# Tuning an antibody against a chagasin-domain protein

The surface this antibody covers has two parts. One is a loop near the target's N-terminus, rich in prolines and acidic residues. The other is a set of strands where valine and isoleucine sit among lysines and glutamates. The target is a chagasin domain-containing protein of the I42 proteinase inhibitor family, and the binder is an Fv, a pair of heavy-chain and light-chain variable domains. All structures and outcomes here are computed predictions, and none comes from an assay.

Target sequence: MSFYNDPEIPIKVILGQTFTISLESIPSTGYTWEANYDSTVIELLKPQRFVPNTSAVGGSGLELFDFQTKQHGKTQIKMKMQREWEETPKEVKIFEVHIE

Starting antibody: VH: QVQLQQSDAELVKPGASVKISCKASGYTVTDYVMHWAKQKPEQGLEWIGYIVAEYGFTKYNEKFKGKATLTADKSSSTAYMQLNSLTSEDSAVYFCKREGFDHWGQGTTLTVSS VL: DIQMTQSPASLSVSVGETVTITCRASENILGYLAWYQQKQGKSPQLLVYAASNLADGVPSRFSGSGSGTQYSLKINSLQSEDFGSYYCQHSRNDPRTFGGGTRLEIK

In silico complex, binder last:
Amino acid sequence: MSFYNDPEIPIKVILGQTFTISLESIPSTGYTWEANYDSTVIELLKPQRFVPNTSAVGGSGLELFDFQTKQHGKTQIKMKMQREWEETPKEVKIFEVHIE
Amino acid sequence: QVQLQQSDAELVKPGASVKISCKASGYTVTDYVMHWAKQKPEQGLEWIGYIVAEYGFTKYNEKFKGKATLTADKSSSTAYMQLNSLTSEDSAVYFCKREGFDHWGQGTTLTVSS
Amino acid sequence: DIQMTQSPASLSVSVGETVTITCRASENILGYLAWYQQKQGKSPQLLVYAASNLADGVPSRFSGSGSGTQYSLKINSLQSEDFGSYYCQHSRNDPRTFGGGTRLEIK
Repeated sequence: MSFYNDPEIPIKVILGQTFTISLESIPSTGYTWEANYDSTVIELLKPQRFVPNTSAVGGSGLELFDFQTKQHGKTQIKMKMQREWEETPKEVKIFEVHIE
Repeated sequence: QVQLQQSDAELVKPGASVKISCKASGYTVTDYVMHWAKQKPEQGLEWIGYIVAEYGFTKYNEKFKGKATLTADKSSSTAYMQLNSLTSEDSAVYFCKREGFDHWGQGTTLTVSS
Repeated sequence: DIQMTQSPASLSVSVGETVTITCRASENILGYLAWYQQKQGKSPQLLVYAASNLADGVPSRFSGSGSGTQYSLKINSLQSEDFGSYYCQHSRNDPRTFGGGTRLEIK
């Protein structure tokens, strides 16, 4: 399973494979990542997971988004870091996914 | 073929403003993040910020807040950077860069001369 | 902000030699490091991403390595088209800072 965190890098996967987007966050601030994607092409397997950074003060860690591919082709996963009650994100990352 | 075509070089006086354009072709401008960078001749590069044209969302390097304003026009597929209150320290080459697959504009040289 | 210290600032070498350029980050950047080549008068072009992956179309004589705070770009068997400037950049967080650059000149 490959982990992806840099939108400059295309996610190249084979149909039926899973992959993980891994993004830093500090959930205690109220900011979390949300994924927007075409559910006919890829599927988020479970609610995102959070892995704390045990050496970090303040509860930082990684949000992990596990996806499984459903169709051949190209699609995007748009990641926005925001608070649930706010309309403006703090950060946006757009990943290109190529499914062969 | 993806291309980013920037506006021509500018020669301006201190205190003026300038708006540099970056016209995207070969892809949908709303699908990717657009970054901007500054490079003084024969010196390092500085990241200015980015815009997500789909939402009009911008993020800036704190050093450039108040100096730079990033916008985009979806209908013309063009991103813009406006630089205000120009001084000689703003003389540089400015680049737009699409996030994803390393596409850069050709650069726009700005000369601020009294 | 994470500061990138790049060395050497300039280097004069002959075709066929092996060159190593280094970047040190002021804190752990977890391999979120890119290397760019810039020819005079041109925009930067990506050589290496995620510390060690060659971008499409980059000759195999280029290689990146490193982890944590220490990273290197190596050019084996230097060719005349390799002269120019080289920059590292981290993408761990914002602002994405660049190293000061290395000007590679052919002796």

Residues are numbered sequentially along each chain, not by an antibody numbering scheme. Each mutant is built on the current lead, the best design so far, and compared with it.

1. Light-chain Arg92Val changes a CDR-L3 residue that lies against the target's Glu24 and forms a salt bridge with it. The change is predicted to be very harmful, and the antibody no longer has a reliable placement on the target. Valine is short and uncharged, so losing the ion pair is a likely cause.

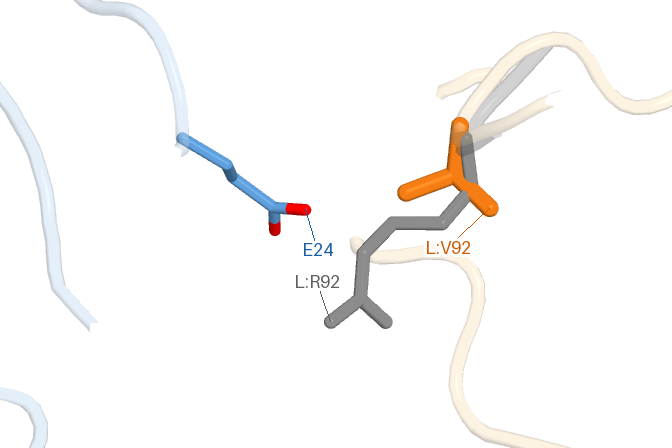
Light-chain Arg92Val near target Glu24, laid onto the earlier design's pose, with the old side chain gray, the new one orange and target residues blue. These views use one predicted model apiece and draw its polar contacts as dashes; the text counts only contacts that most of the models share.

2. Light-chain Arg92Ser puts a small polar residue in place of the same partner of target Glu24. This is predicted to be strongly deleterious, again leaving the binding mode uncertain. Since neither a hydrophobic nor a polar substitute serves, the position probably needs arginine's reach and positive charge.

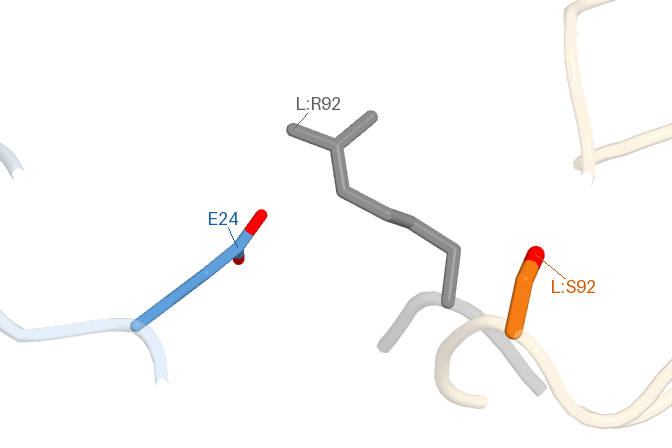
Light-chain Arg92Ser with target Glu24.

3. Heavy-chain Val29Leu/Gly100Leu combines a CDR-H1 residue that has no steady target contact with a CDR-H3 glycine whose backbone hydrogen-bonds to target Glu8. The pair is predicted to be beneficial and becomes the current lead. Leu100 keeps the backbone bond and nestles against target Glu8, Pro10 and Glu96, while Leu29 stays out of the interface. Filling the space beside the glycine is a plausible explanation, though the changes are not tested separately.

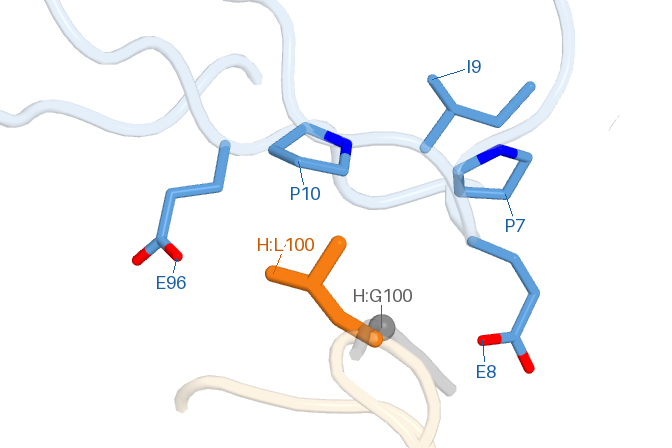
Heavy-chain Gly100Leu among target Pro7, Glu8, Ile9, Pro10 and Glu96.

4. In heavy-chain Phe57Ser/Glu99Trp, the CDR-H2 phenylalanine had covered target Pro89, Lys90, Glu91 and Val92. The CDR-H3 glutamate had rested against target Pro7 and Glu8, despite sharing the latter's charge. The prediction is very harmful, with no dependable model of the complex. Serine may strip away useful packing, tryptophan may crowd the target's loop, or both.

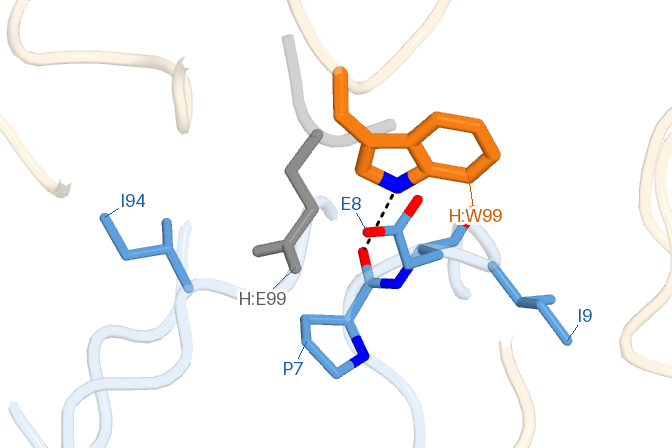
Heavy-chain Glu99Trp near target Pro7, Glu8, Ile9 and Ile94.

5. Heavy-chain Asp31Thr alters a CDR-H1 residue that hydrogen-bonds to target Gln76 through its backbone. It is predicted to be neutral, and the lead keeps its aspartate. Threonine makes the same bond, which probably explains the tolerance: a main-chain contact need not depend on the side chain.

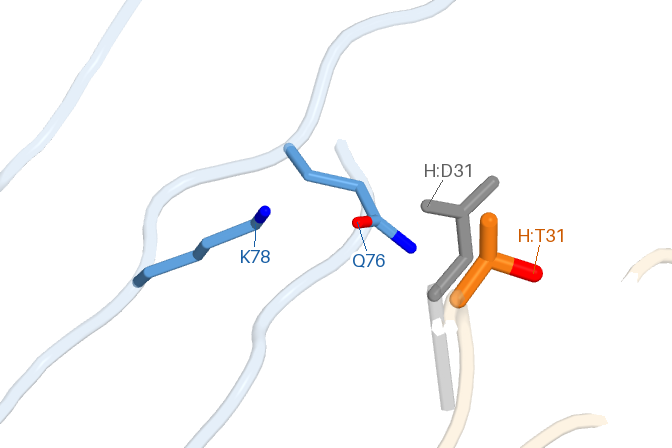
Heavy-chain Asp31Thr beside target Gln76 and Lys78.

6. Heavy-chain Leu100Trp enlarges the residue that sits against target Glu8, Pro10 and Glu96 and bonds to Glu8 through its backbone. A strongly deleterious effect is predicted, and the antibody's position becomes uncertain. The rigid indole ring is probably too large for a space that accommodates leucine.

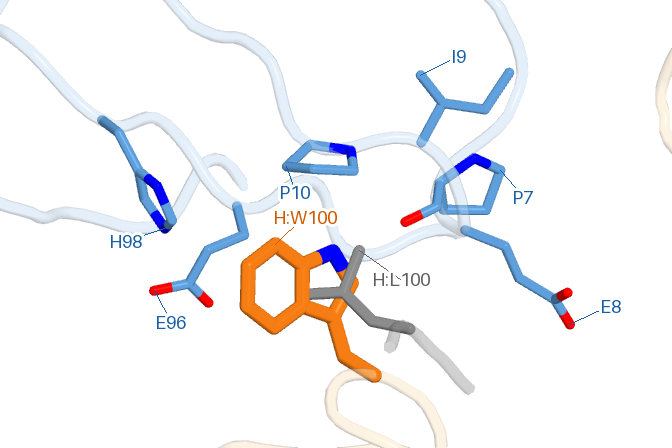
Heavy-chain Leu100Trp near target Glu8, Pro10, Glu96 and His98.

7. Heavy-chain Tyr32Glu/Phe57Ile replaces a tyrosine that leans on and hydrogen-bonds to target Glu96, along with the phenylalanine spanning target Pro89 to Val92. Together they are predicted to be harmful. Glu32 only grazes target Gln76 and Ile94, Ile57 holds on to Pro89 alone, and heavy-chain Lys97 loses its salt bridge to target Glu8. An acid near Glu96 and reduced packing at position 57 could each contribute.

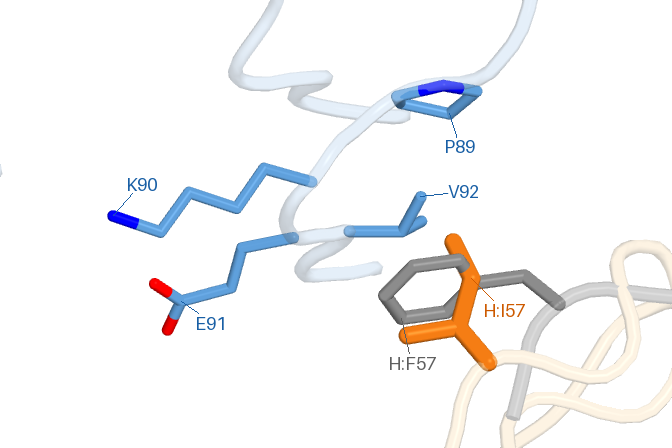
Heavy-chain Phe57Ile beside target Pro89, Lys90, Glu91 and Val92.

8. Light-chain Arg96Lys swaps one positive residue for another in CDR-L3, where the current lead has a salt bridge to target Glu8. The swap is predicted to be harmless but brings no gain, so it is not kept. Lysine makes no steady target contact, suggesting that this particular bridge is dispensable, perhaps because heavy-chain Lys97 also pairs with Glu8.

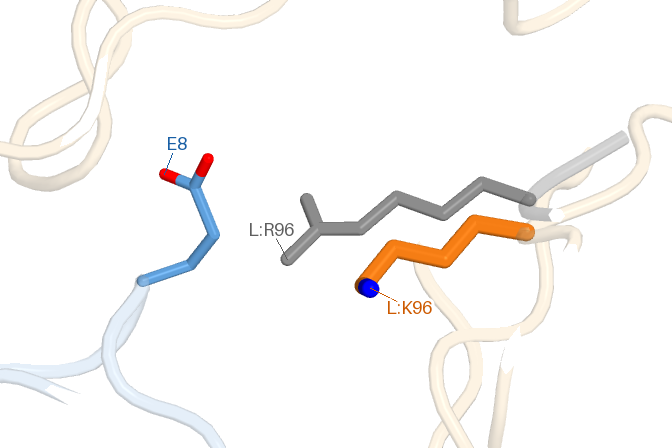
Light-chain Arg96Lys with target Glu8.

9. Heavy-chain Glu99Lys/Leu100Arg puts positive charges at neighboring CDR-H3 positions, the first touching target Pro7 and Glu8, the second Glu8, Pro10 and Glu96. This mutant is predicted to be very harmful, and no trustworthy arrangement emerges. Opposite charge alone is apparently not enough on this acidic surface. Arginine may fit poorly in leucine's place, but the lysine could also be responsible.

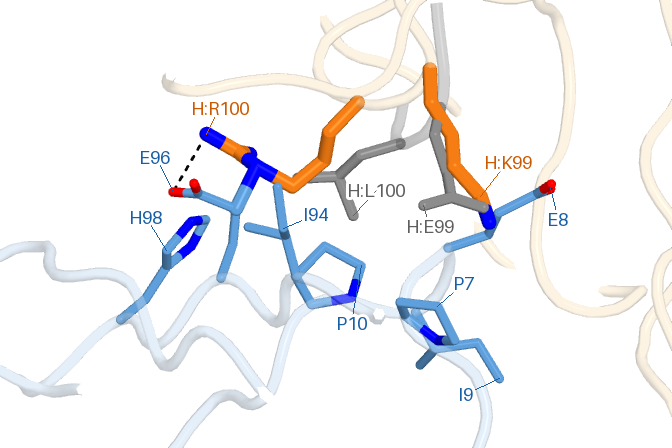
Heavy-chain Glu99Lys/Leu100Arg near target Pro7, Glu8, Pro10 and Glu96.

10. Light-chain Tyr32Ser shrinks a CDR-L1 residue that lies against target Asn5 and hydrogen-bonds to it. The change is predicted to be strongly beneficial, and this mutant takes over as the current lead. Serine bonds to target Asp6 instead. Light-chain Tyr49 gains contact with target Pro10, and heavy-chain Tyr32 bonds to target Gln76, while the light-chain Arg96 bridge fades. Removing the ring may let the target's loop settle more comfortably against the light chain.

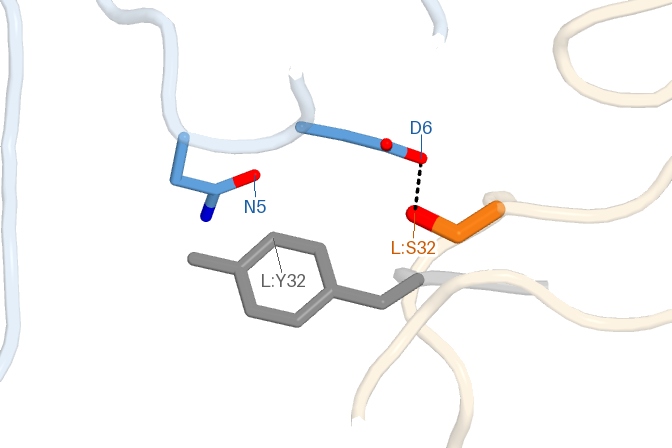
Light-chain Tyr32Ser beside target Asn5 and Asp6.

11. Heavy-chain Phe101Ile changes the CDR-H3 ring that rests on target Pro10 and His98. The predicted effect is deleterious. Isoleucine still meets Pro10 but loses His98, so a broad, flat side chain seems better able to span both target rings.

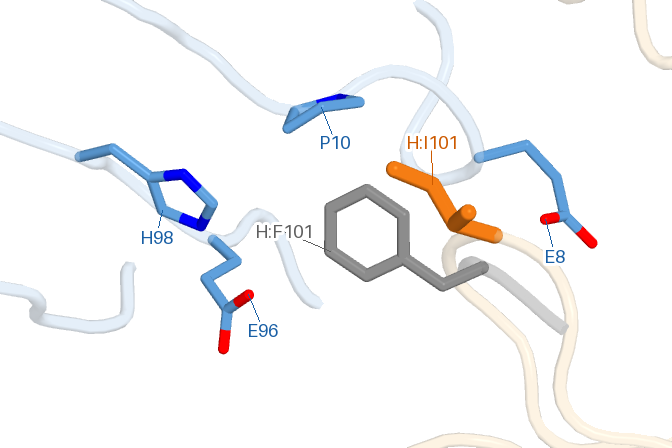
Heavy-chain Phe101Ile near target Glu8, Pro10, Glu96 and His98.

12. Heavy-chain Leu100Tyr places a phenol where leucine contacts target Glu8, Pro10 and Glu96. It is predicted to be very harmful. Tyrosine keeps the backbone bond and even adds a hydrogen bond to target His98, but it stops packing against Glu8. Heavy-chain Phe101 also loses His98, and light-chain Ser32 loses Asp6. As with tryptophan, bulk is the likely problem, and a new bond does not make up for disturbed neighbors.

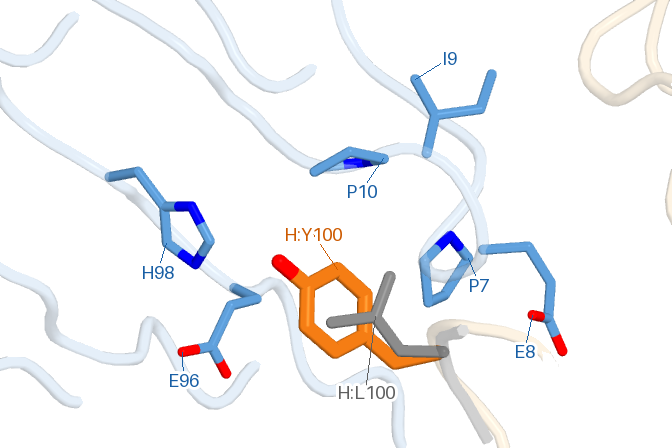
Heavy-chain Leu100Tyr among target Glu8, Pro10, Glu96 and His98.

13. Heavy-chain Glu54Pro/Tyr55Phe changes adjacent CDR-H2 residues: a glutamate salt-bridged to target Lys78 and a tyrosine lying against target Lys80 and Val92. The combination is predicted to be strongly deleterious, with no settled binding mode. Proline removes the charge and restricts the backbone, making it a likelier culprit than the lost hydroxyl, although this mutant cannot separate them.

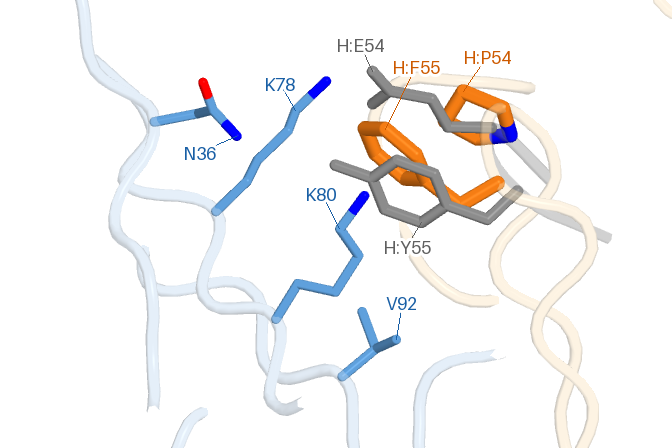
Heavy-chain Glu54Pro/Tyr55Phe, laid onto the earlier design's pose, near target Asn36, Lys78, Lys80 and Val92.

14. Heavy-chain Phe57Tyr/light-chain Ser91Val alters the ring covering target Pro89 to Val92 and a CDR-L3 serine that hydrogen-bonds to target Asp6 and touches Glu8. This pairing is predicted to be very harmful. Tyr57 retains the ring's contacts and adds a bond to the backbone of target Lys90. Val91 only brushes Asp6, and light-chain Ser32 loses its bond there too. The damage probably centers on Asp6, though neither change is tested alone.

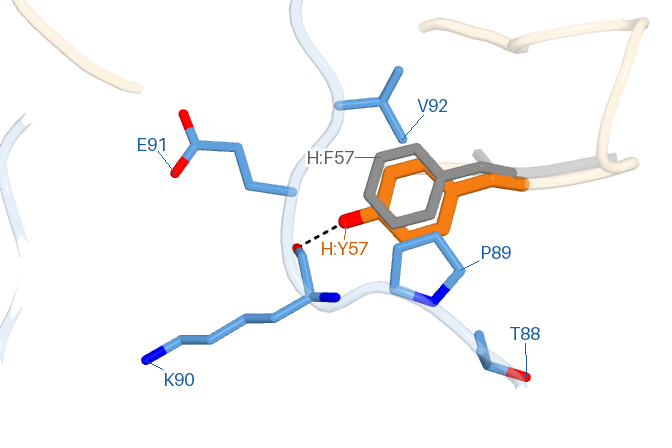
Heavy-chain Phe57Tyr beside target Thr88, Pro89, Lys90, Glu91 and Val92.

15. In heavy-chain Asp31Tyr/light-chain Arg96Ser, the outgoing aspartate touches target Gln76 and, in the current lead, forms a salt bridge with Lys78. The outgoing arginine hardly reaches target Glu8. The outcome is predicted to be strongly deleterious, and the complex cannot be modelled reliably. Both positions tolerated milder changes earlier, so tyrosine's bulk or the loss of a long basic residue at light-chain 96 may be to blame.

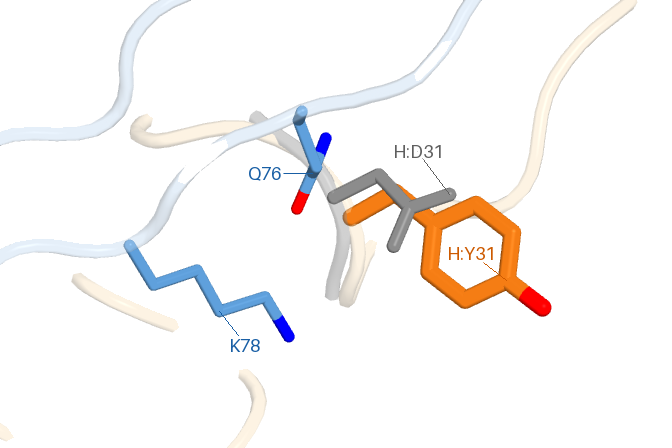
Heavy-chain Asp31Tyr with target Gln76 and Lys78.

16. Heavy-chain Val52Gly removes a CDR-H2 side chain that sits against target Val92. This is predicted to be harmful. Glycine makes no steady contact, and heavy-chain Tyr55 shifts from Val92 toward target Pro89 and a hydrogen bond with Lys80. The likely cost is leaving a hydrophobic spot less well covered.

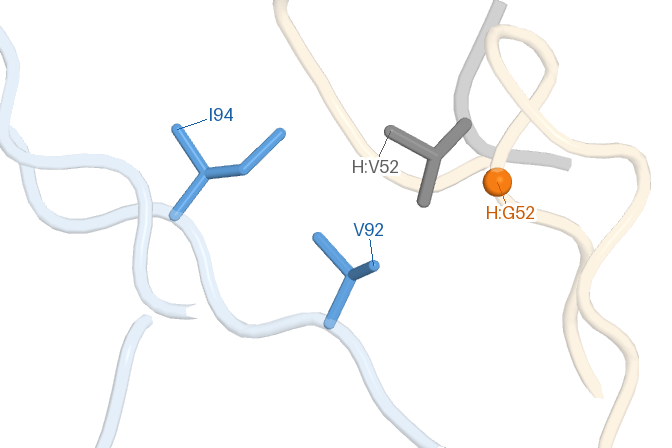
Heavy-chain Val52Gly near target Val92 and Ile94.

17. Heavy-chain Tyr55Gln trades the ring against target Lys80 and Val92 for a flexible amide. The prediction is neutral, and the lead stays as it is. Glutamine only skims those residues, while light-chain Arg96 regains its bridge to target Glu8. The ring's packing seems to matter little, or its loss is offset.

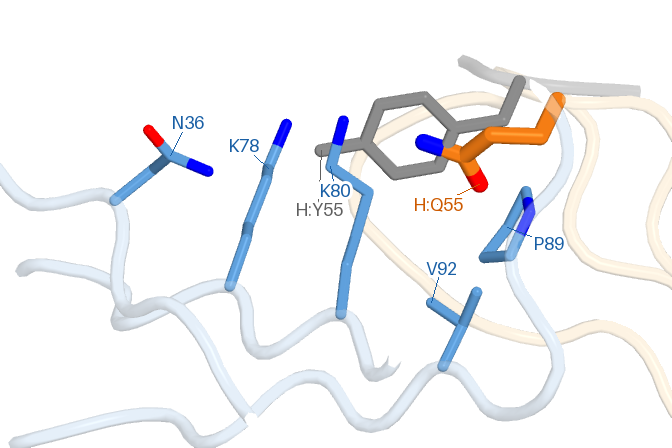
Heavy-chain Tyr55Gln near target Lys78, Lys80, Pro89 and Val92.

18. Heavy-chain Phe57Leu puts an aliphatic residue in place of the ring across target Pro89, Lys90, Glu91 and Val92. It is predicted to be helpful and becomes the current lead. Leucine keeps Lys90, Glu91 and Val92, while heavy-chain Tyr55 picks up Pro89. Target Glu91 loses a salt bridge to heavy-chain Lys59 but also an unfavorable neighbor, light-chain Asp94. Leucine may simply fit this strand better, though the contacts do not fully explain the gain.

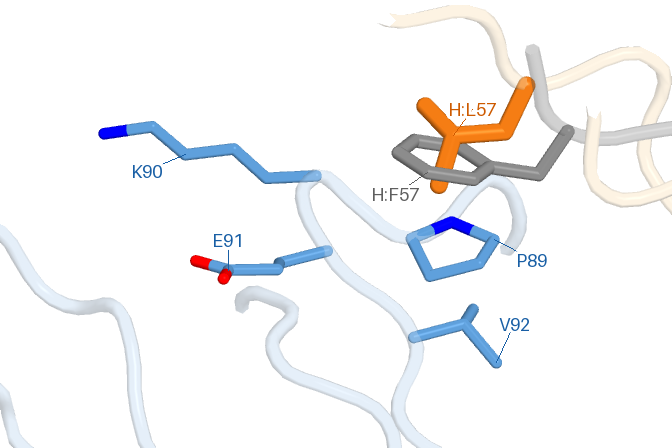
Heavy-chain Phe57Leu beside target Pro89, Lys90, Glu91 and Val92.

That last mutant is the best design overall, carrying heavy-chain Val29Leu/Phe57Leu/Gly100Leu and light-chain Tyr32Ser. It is predicted to be far better than the starting antibody, and its interface is modelled with confidence.

Final antibody: VH: QVQLQQSDAELVKPGASVKISCKASGYTLTDYVMHWAKQKPEQGLEWIGYIVAEYGLTKYNEKFKGKATLTADKSSSTAYMQLNSLTSEDSAVYFCKRELFDHWGQGTTLTVSS VL: DIQMTQSPASLSVSVGETVTITCRASENILGSLAWYQQKQGKSPQLLVYAASNLADGVPSRFSGSGSGTQYSLKINSLQSEDFGSYYCQHSRNDPRTFGGGTRLEIK

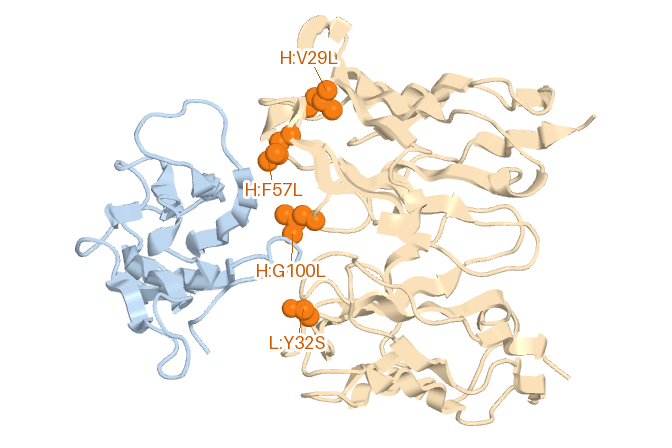
The whole final complex, with the target pale blue, the antibody pale orange and side chains that differ from the start as orange spheres.

So what does this target want? Along its N-terminal loop, the predictions favor a small hydrogen-bonding residue at light-chain 32, with light-chain Ser91 alongside it to engage target Asp6. Around target Glu8, Pro10, Glu96 and His98, they favor a medium-sized hydrophobic residue at heavy-chain 100 and an aromatic ring at 101. Heavy-chain Lys97 and Tyr32 supply polar partners for Glu8 and Glu96, though neither is tested alone.

On the strands, the predictions favor arginine at light-chain 92 facing target Glu24, and valine and leucine at heavy-chain 52 and 57 covering target Val92. Heavy-chain Glu54, paired with target Lys78, is probably worth keeping. Heavy-chain 31 and 55 and light-chain 96 allow some latitude, accepting threonine, glutamine and lysine respectively.

The predictions argue against large rings at heavy-chain 100, uncharged residues at light-chain 92, glycine at heavy-chain 52, and making heavy-chain 99 and 100 both positive. An extra hydrogen bond or a complementary charge appears worthwhile only when the side chain also fits.